Mutations in a nanobody against glycine cleavage system H protein

The target is the H protein of the Propionibacterium glycine cleavage system, the lipoyl-bearing carrier that shuttles intermediates between the system's enzymes. The site spans strands, loops and an adjoining helical patch, and mixes acidic side chains with hydrophobic surface.

Target sequence: MDIPAELRYSIEHEWVRIDGSVARIGVTAYATSALGDIVYVSLPTVGSSVVAQDACGELESTKSVSDLFAPVSGVVTSVNNAVIENPESIGTDPYGEGWLFDVELSDPSQVDTLLNASGYAAHVEQQG

Starting nanobody: QVQLVESVGGLVQPGDSLRLSCAASGPNFRIYAMAWFRQVPGKEREFVSHIRAIGRTYYADSVEGRFTISRDSAKRTVYLQMNTLAPEDTAAYYCAASLREYINYGIEGDYDSWGQGTLVTVSS

Computed backbone of the complex, before any changes:
């Protein structure tokens, strides 16, 4: 299972990469495997606020649907328009080109509540 | 376990409206989606409508335009507004909830919790 050691993770299978006060967000390789071929993504609007653990977007595959949850609170500063045009890149490169949106953190302490890679690996193992 | 309780159904005339509700109670599990299914005696349970946490809705072709699903997340309650009812809408209506994030909304086996059902009868 590809679970990069430097990222933080939610139980809803989002990953978070921190660069200063900005969090980059995507979904994990487990999420893309569980969803199947992703055909549609809806992302939050740049300038809008997201709240940790609230739904802020959508992912849809040929087999399944899911909400996209915000792992941290803040203001959306950018979205990956390329994945809107080509949602399949989320599945082929979930930790790179498949990133979804960036958030300017409103509460940096929330990052400490997220799972590290070993904690996320344990969570995925319980999922079966 | 999460428990789902549907409102009382009813006997109505063709063209009437009826609103069903379904409230979730029990442990503090995240409910990722809620749905309605229905079953005519002797037939398989069929998909009616589904609503996601973000509010996106889906409908079976047979009810689209006549039925509306909505939710009140504060009360953990889903509603089904049924307009322009016809005799073919007669069925037991079941509320369902998904505790799994990734589901096929039209497949009953993908839902984790179910109500006991409530009968809606549209006279012929």
């Amino acid at each position: 299972m590809d679970i990069p050691a430097e990222l933080r993770y939610s139980i809803e299978h989002e990953w978070v990469r921190i660069d200063g006060s900005v969090a980059r967000i995507g979904v994990t390789a487990y999420a893309t495997s569980a969803l199947g071929d992703i055909v549609y993504v809806s992302l939050p609007t740049v300038g809008s606020s997201v709240v940790a653990q609230d739904a802020c977007g959508e992912l849809e595959s040929t087999k399944s649907v899911s909400d996209l949850f915000a792992p941290v609170s803040g203001v959306v500063t950018s979205v990956n328009n390329a994945v809107i045009e080509n949602p399949e890149s989320i599945g082929t490169d979930p930790y790179g080109e498949g990133w979804l949106f960036d958030v300017e953190l409103s509460d940096p302490s929330q990052v400490d509540t997220l799972l590290n890679a070993s904690g996320y690996a344990a969570h995925v193992e319980q999922q079966g | 376990q999460v428990q789902l309780v549907e409102s009382v159904g009813g006997l109505v005339q063709p063209g009437d409206s009826l609103r069903l509700s379904c409230a979730a109670s029990g442990p503090n599990f995240r409910i990722y989606a809620m749905a309605w299914f229905r079953q005519v005696p002797g037939k398989e349970r069929e998909f009616v409508s589904h609503i996601r946490a973000i509010g996106r809705t889906y409908y079976a072709d047979s009810v689209e335009g006549r039925f509306t699903i909505s939710r009140d997340s504060a009360k953990r309650t889903v509603y089904l507004q049924m307009n322009t009812l016809a005799p073919e809408d007669t069925a037991a209506y079941y509320c369902a909830a998904s505790l799994r994030e990734y589901i096929n909304y039209g497949i009953e086996g993908d839902y984790d919790s179910w109500g006991q059902g409530t009968l809606v009868t549209v006279s012929s």

Numbering is sequential along each chain and follows no antibody scheme, and residues belong to the nanobody unless assigned to the target. All structures and effects on binding are computed, not measured, and may be mistaken.

In the starting model, R30 and Y32 of CDR1 meet target E12 and F69. In CDR2, R52 and R56 form salt bridges with target D67 and E58, respectively, while Y102 of CDR3 reaches the helical patch. Each variant is built on and compared with the template, the best design so far.

1. Y102D makes predicted binding much weaker. The tyrosine lies against target H13, A31, A34, L35 and S66, whereas the variant cannot be placed reliably. A short, charged side chain probably suits this largely nonpolar patch poorly.

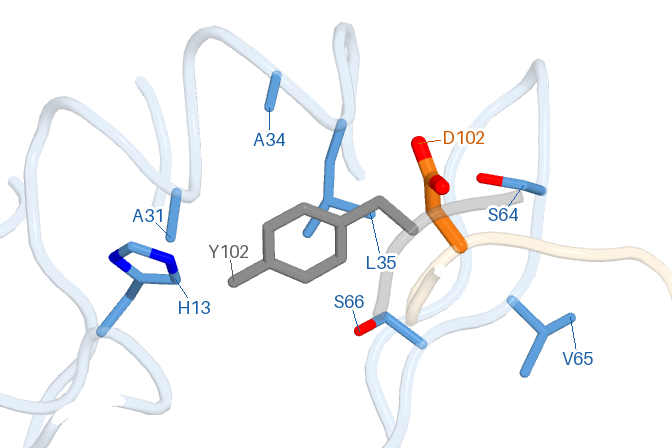
Y102D near target H13, A31, A34 and L35, with the old side chain gray, the new one orange and target residues blue. These views use one predicted model apiece and draw its polar contacts as dashes; a bond that most other predictions lack is treated as absent in the text.

2. Y32F+R52S+A53V ranks far lower. It removes the hydroxyl that bonds to target E12 and the charge that pairs with target D67, and enlarges a residue whose backbone also bonds to that aspartate. No dependable complex emerges, and the three effects cannot be separated.

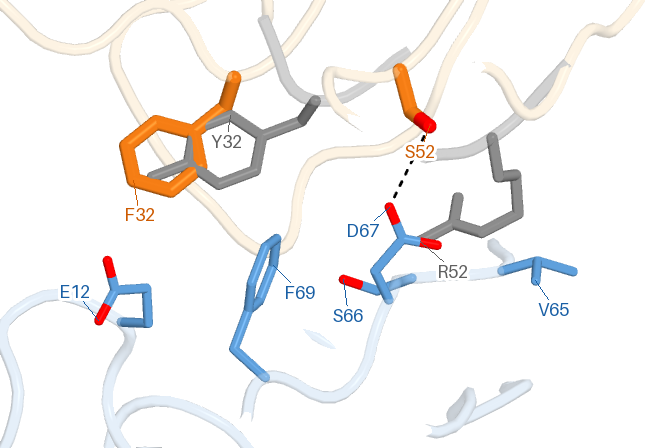
Y32F and R52S with target E12, V65, D67 and F69.

3. With Y32K, predicted affinity falls sharply. Lysine could in principle pair with target E12, but the binding geometry becomes uncertain. Loss of the ring resting on target F69 is a plausible cause.

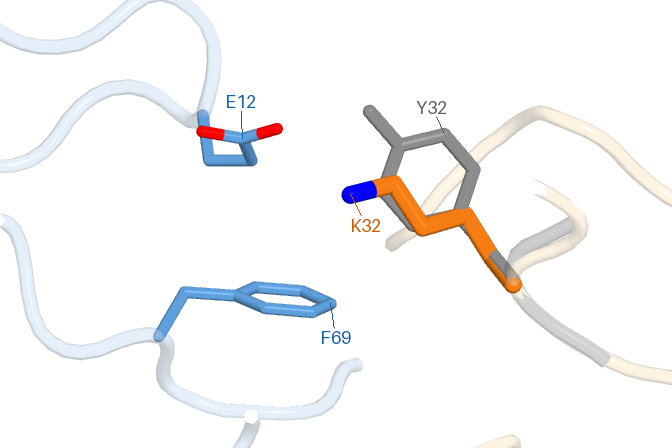
Y32K, overlaid on the template's pose, beside target E12 and F69.

4. Predicted affinity is much lower for Y32R+R52K+Y102R. Both contacting tyrosines become cations, lysine replaces the arginine paired with target D67, and no clear binding mode results. Added positive charge apparently cannot make up for these contacts, even on an acidic target.

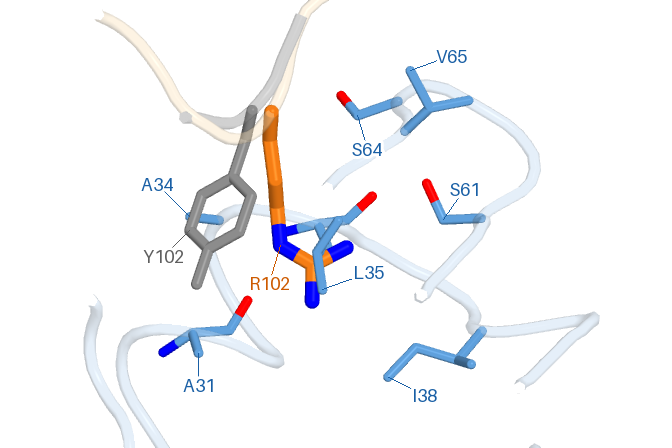
Y102R, superimposed on the template's pose, with target A31, A34 and L35.

5. H50F ranks lower. This CDR2 histidine has no persistent contact with the target, and the variant's placement is unreliable, so the contacts do not explain the loss.

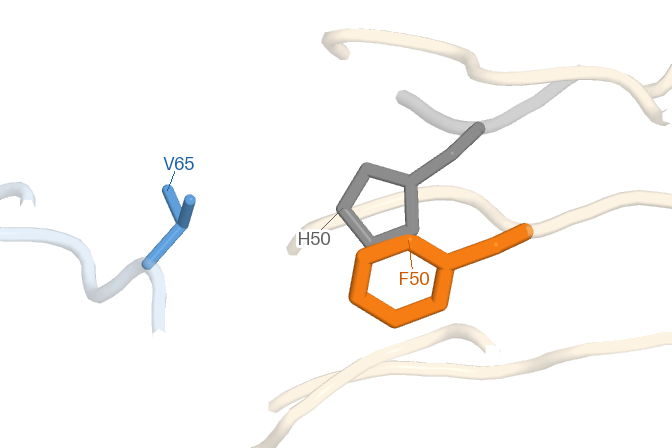
H50F shown with target V65.

6. E101N weakens predicted binding. The CDR3 glutamate touches target E12 and F69 and hydrogen-bonds to target S66, but lies near the like charge of target E14. Asparagine removes that repulsion yet may be too short to keep the contacts; the model is too uncertain to confirm this.

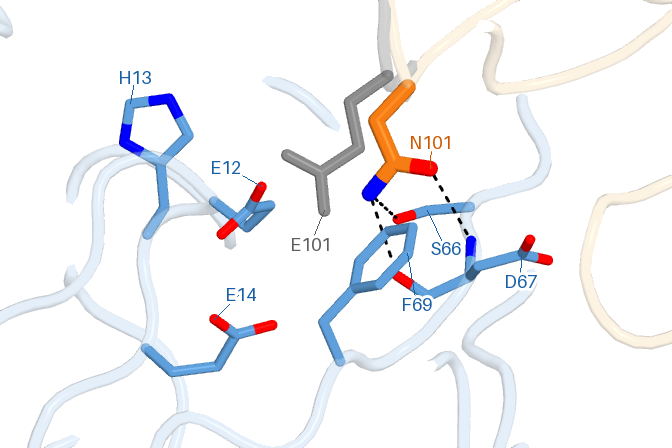
E101N among target E12, E14, S66 and F69.

7. The modelled interface deteriorates with Y32F alone. The ring remains, but the hydroxyl that bonds to target E12 is gone, and the nanobody finds no well-defined position. That bond may matter in this template.

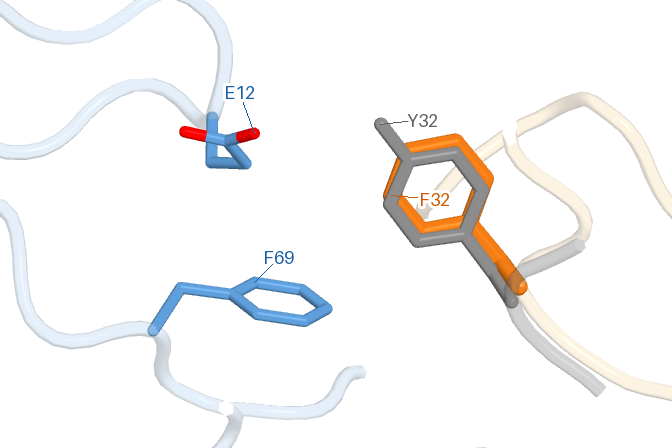
Y32F beside target E12 and F69.

8. Predicted affinity rises with E101Q, which becomes the template. Glutamine keeps the hydrogen bond to target S66 and adds one to the backbone of target E12. It likely helps by preserving glutamate's reach while replacing the charge near target E14 with a hydrogen-bond donor. Elsewhere, R52 gains a salt bridge to target E58 and Y58 a hydrogen bond to target E60, while Y32 loses its bond to target E12.

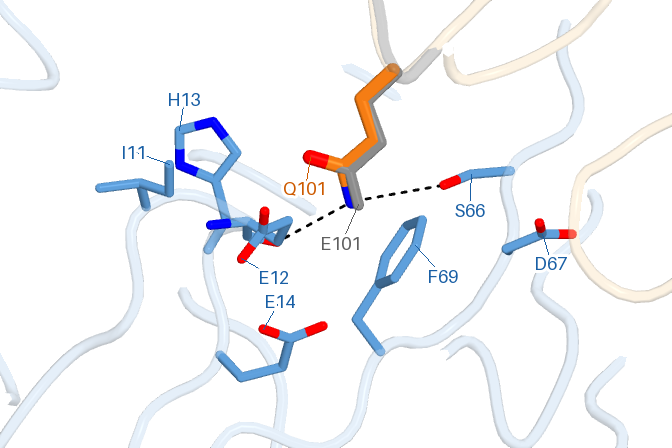
E101Q with target E12, H13, E14 and S66.

9. Q101H ranks far below the new template. No trustworthy arrangement is found, and the rigid imidazole presumably cannot reproduce the amide's bonds to target E12 and S66.

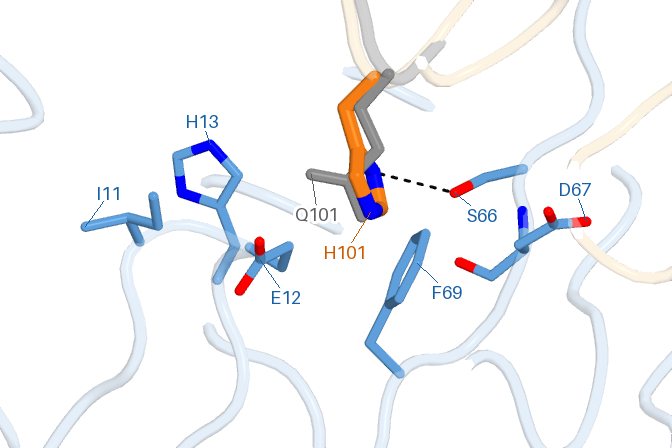
Q101H near target E12, H13 and S66.

10. For Y32G+A53Q+Y102W, predicted affinity is lower. Tryptophan keeps the tyrosine's contacts and extends to target Y30, but glycine abandons target F69. Q53 of the nanobody leans on target A55, and the backbone bonds from positions 53 and 54 to target D67 disappear. These losses may outweigh any benefit of the larger ring.

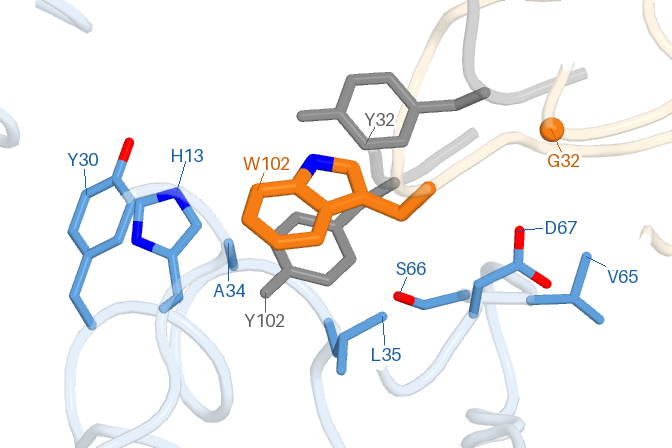
Y102W and Y32G with target H13, Y30, L35 and D67.

11. Y32R+I54S+I103L gives much weaker predicted binding. In the template, Y32 covers target F69, I54 lies against target A55, C56, E58 and D67, and I103 pairs backbone to backbone with target V65. The variant has no credible docking geometry. Lost nonpolar packing at 32 and 54 is a reasonable explanation, though neither change is isolated.

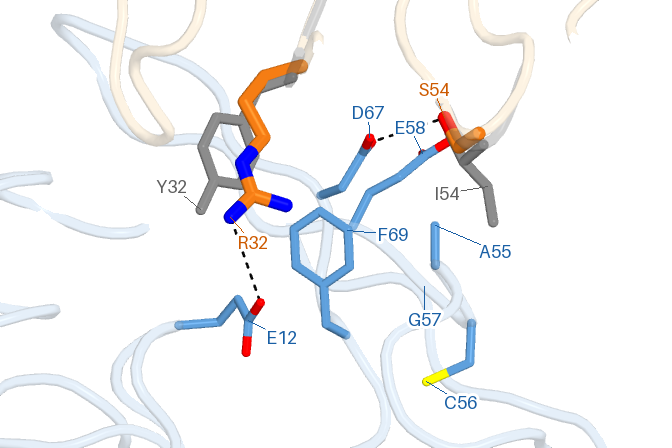
I54S and Y32R with target A55, C56, D67 and F69.

12. R30K+I54Q+Q101L lowers predicted affinity. Lysine preserves the arginine's contacts, including the salt bridge to target E12, but Q54 retains only target A55. L101 touches target E12 and F69 without the glutamine's hydrogen bonds, and I103 loses its bond to target V65. The contacts thus point to positions 54 and 101 more than 30.

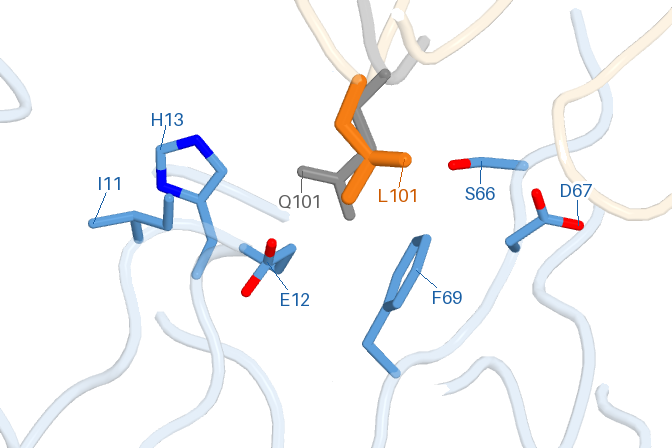
Q101L among target E12, S66 and F69.

13. With Y32I, the modelled interface deteriorates. Isoleucine only grazes target D67 and F69, suggesting that a branched side chain substitutes poorly for a flat ring. CDR2 also changes: I54 loses its hold on target D67, and R52 its salt bridge to target E58.

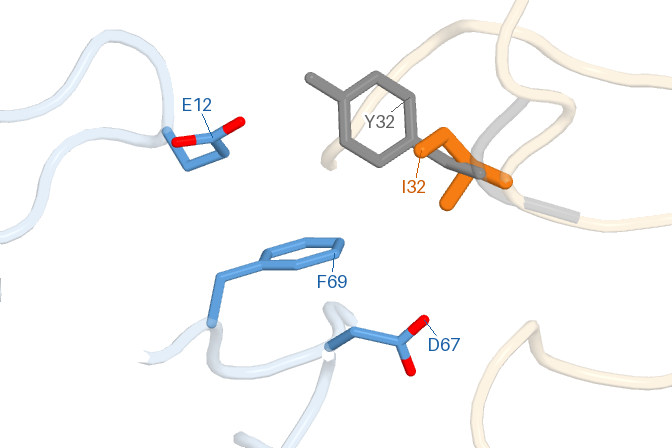
Y32I near target E12, D67 and F69.

14. Y105F leaves predicted affinity essentially unchanged and is not carried forward. Either ring rests on target V65, so this CDR3 hydroxyl appears dispensable.

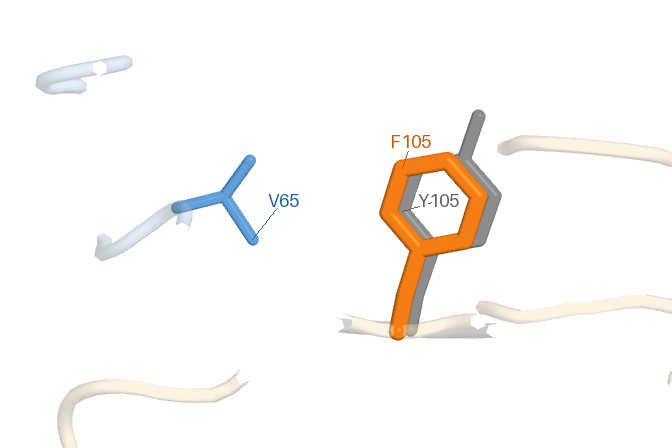
Y105F beside target V65.

15. N104Q ranks higher and becomes the template. The CDR3 asparagine brushes target K63 and S64, and glutamine only skims target K63. Y32 regains its hydrogen bond to target E12, while Y58 loses its bond to target E60. These small exchanges do not clearly account for the gain.

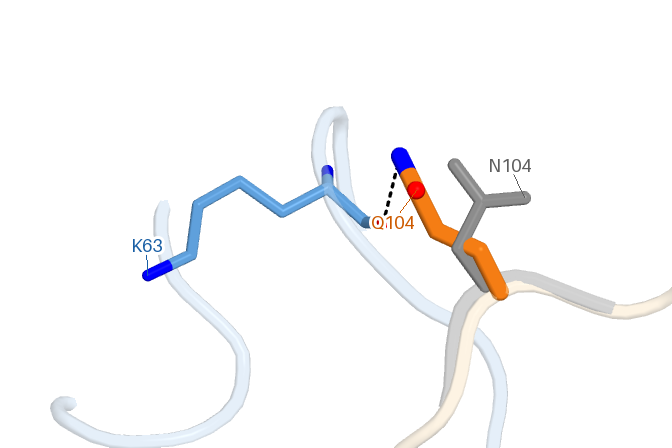
N104Q beside target K63.

16. Predicted binding is stronger with Y32F+Y102F+I103M, and all three mutations enter the template. F32 keeps target F69 but gives up target E12, F102 retains the tyrosine's contacts, and M103 maintains the backbone bond to target V65. A53 now also touches target F69. A less polar ring may suit the helical patch, but no single mutation can be credited. Since Y32F alone ranks lower in the starting design, its cost is either offset here or dependent on context.

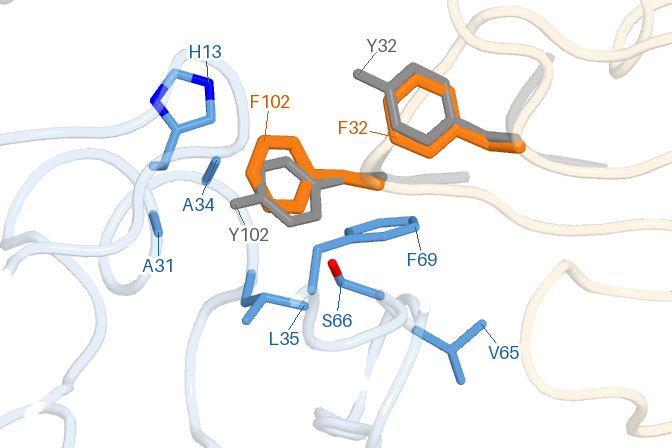
Y102F and Y32F with target H13, A31, A34, L35 and F69.

17. Predicted affinity falls steeply with A53P. Proline still touches target D67 but lacks the backbone NH needed to donate a hydrogen bond, a likely cause of the drop. The disturbance extends to CDR1, where R30 and F32 leave target F69 and R30 trades its salt bridge with target E12 for one with target D54.

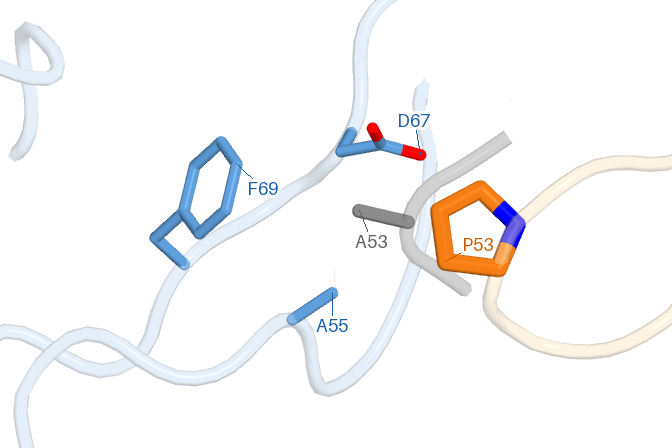
A53P with target A55, D67 and F69.

18. I54T ranks much lower. Threonine gains a hydrogen bond to target E58 but loses the packing against target A55, C56 and G57 and the backbone bond to target D67. R52 also loses its salt bridge to target E58. Isoleucine's larger nonpolar surface probably keeps this loop seated.

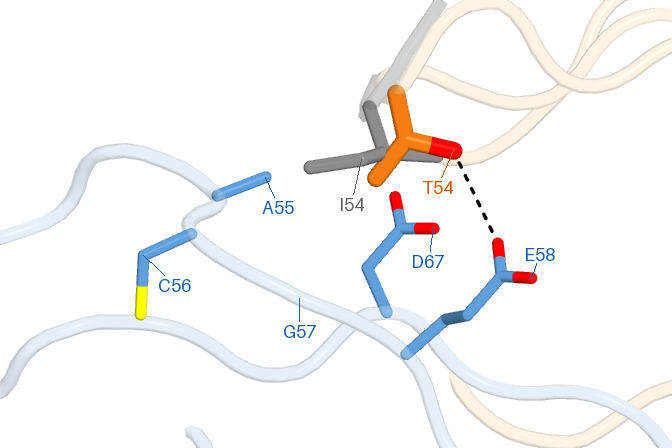
I54T with target A55, C56, G57, E58 and D67.

The best design overall is variant 16, which carries Y32F+E101Q+Y102F+I103M+N104Q. It ranks far higher than the starting nanobody, and its interface is modelled with confidence, including a hydrogen bond from Q104 to the backbone of target K63.

Final sequence: QVQLVESVGGLVQPGDSLRLSCAASGPNFRIFAMAWFRQVPGKEREFVSHIRAIGRTYYADSVEGRFTISRDSAKRTVYLQMNTLAPEDTAAYYCAASLRQFMQYGIEGDYDSWGQGTLVTVSS

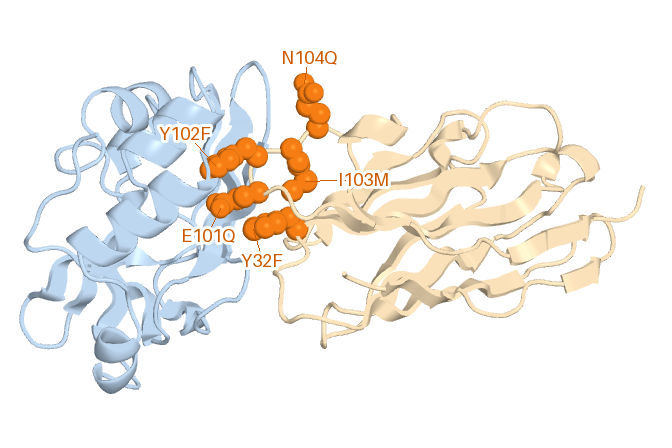
The final complex, with the target pale blue, the nanobody pale orange and side chains that differ from the start as orange spheres.

The predictions favor a binder with aromatic rings at position 32, against target F69, and at 102, against target H13, A31, A34 and L35. Phenylalanine serves at both in the final combination. At 101 they favor glutamine, a neutral side chain long enough to bond to target E12 and S66. Glutamine is also preferred to asparagine at 104, for less clear reasons. In CDR2, a small A53 and a hydrophobic I54 present their backbones to target D67, much as position 103 does to target V65. Arginines at 30, 52 and 56 complement target E12, E58 and D67, although none is tested alone. The changes to avoid, on these predictions, are charged or nonaromatic side chains at 32 and 102, phenylalanine at 50, proline at 53, polar residues at 54, and an acid, a shorter amide or histidine at 101.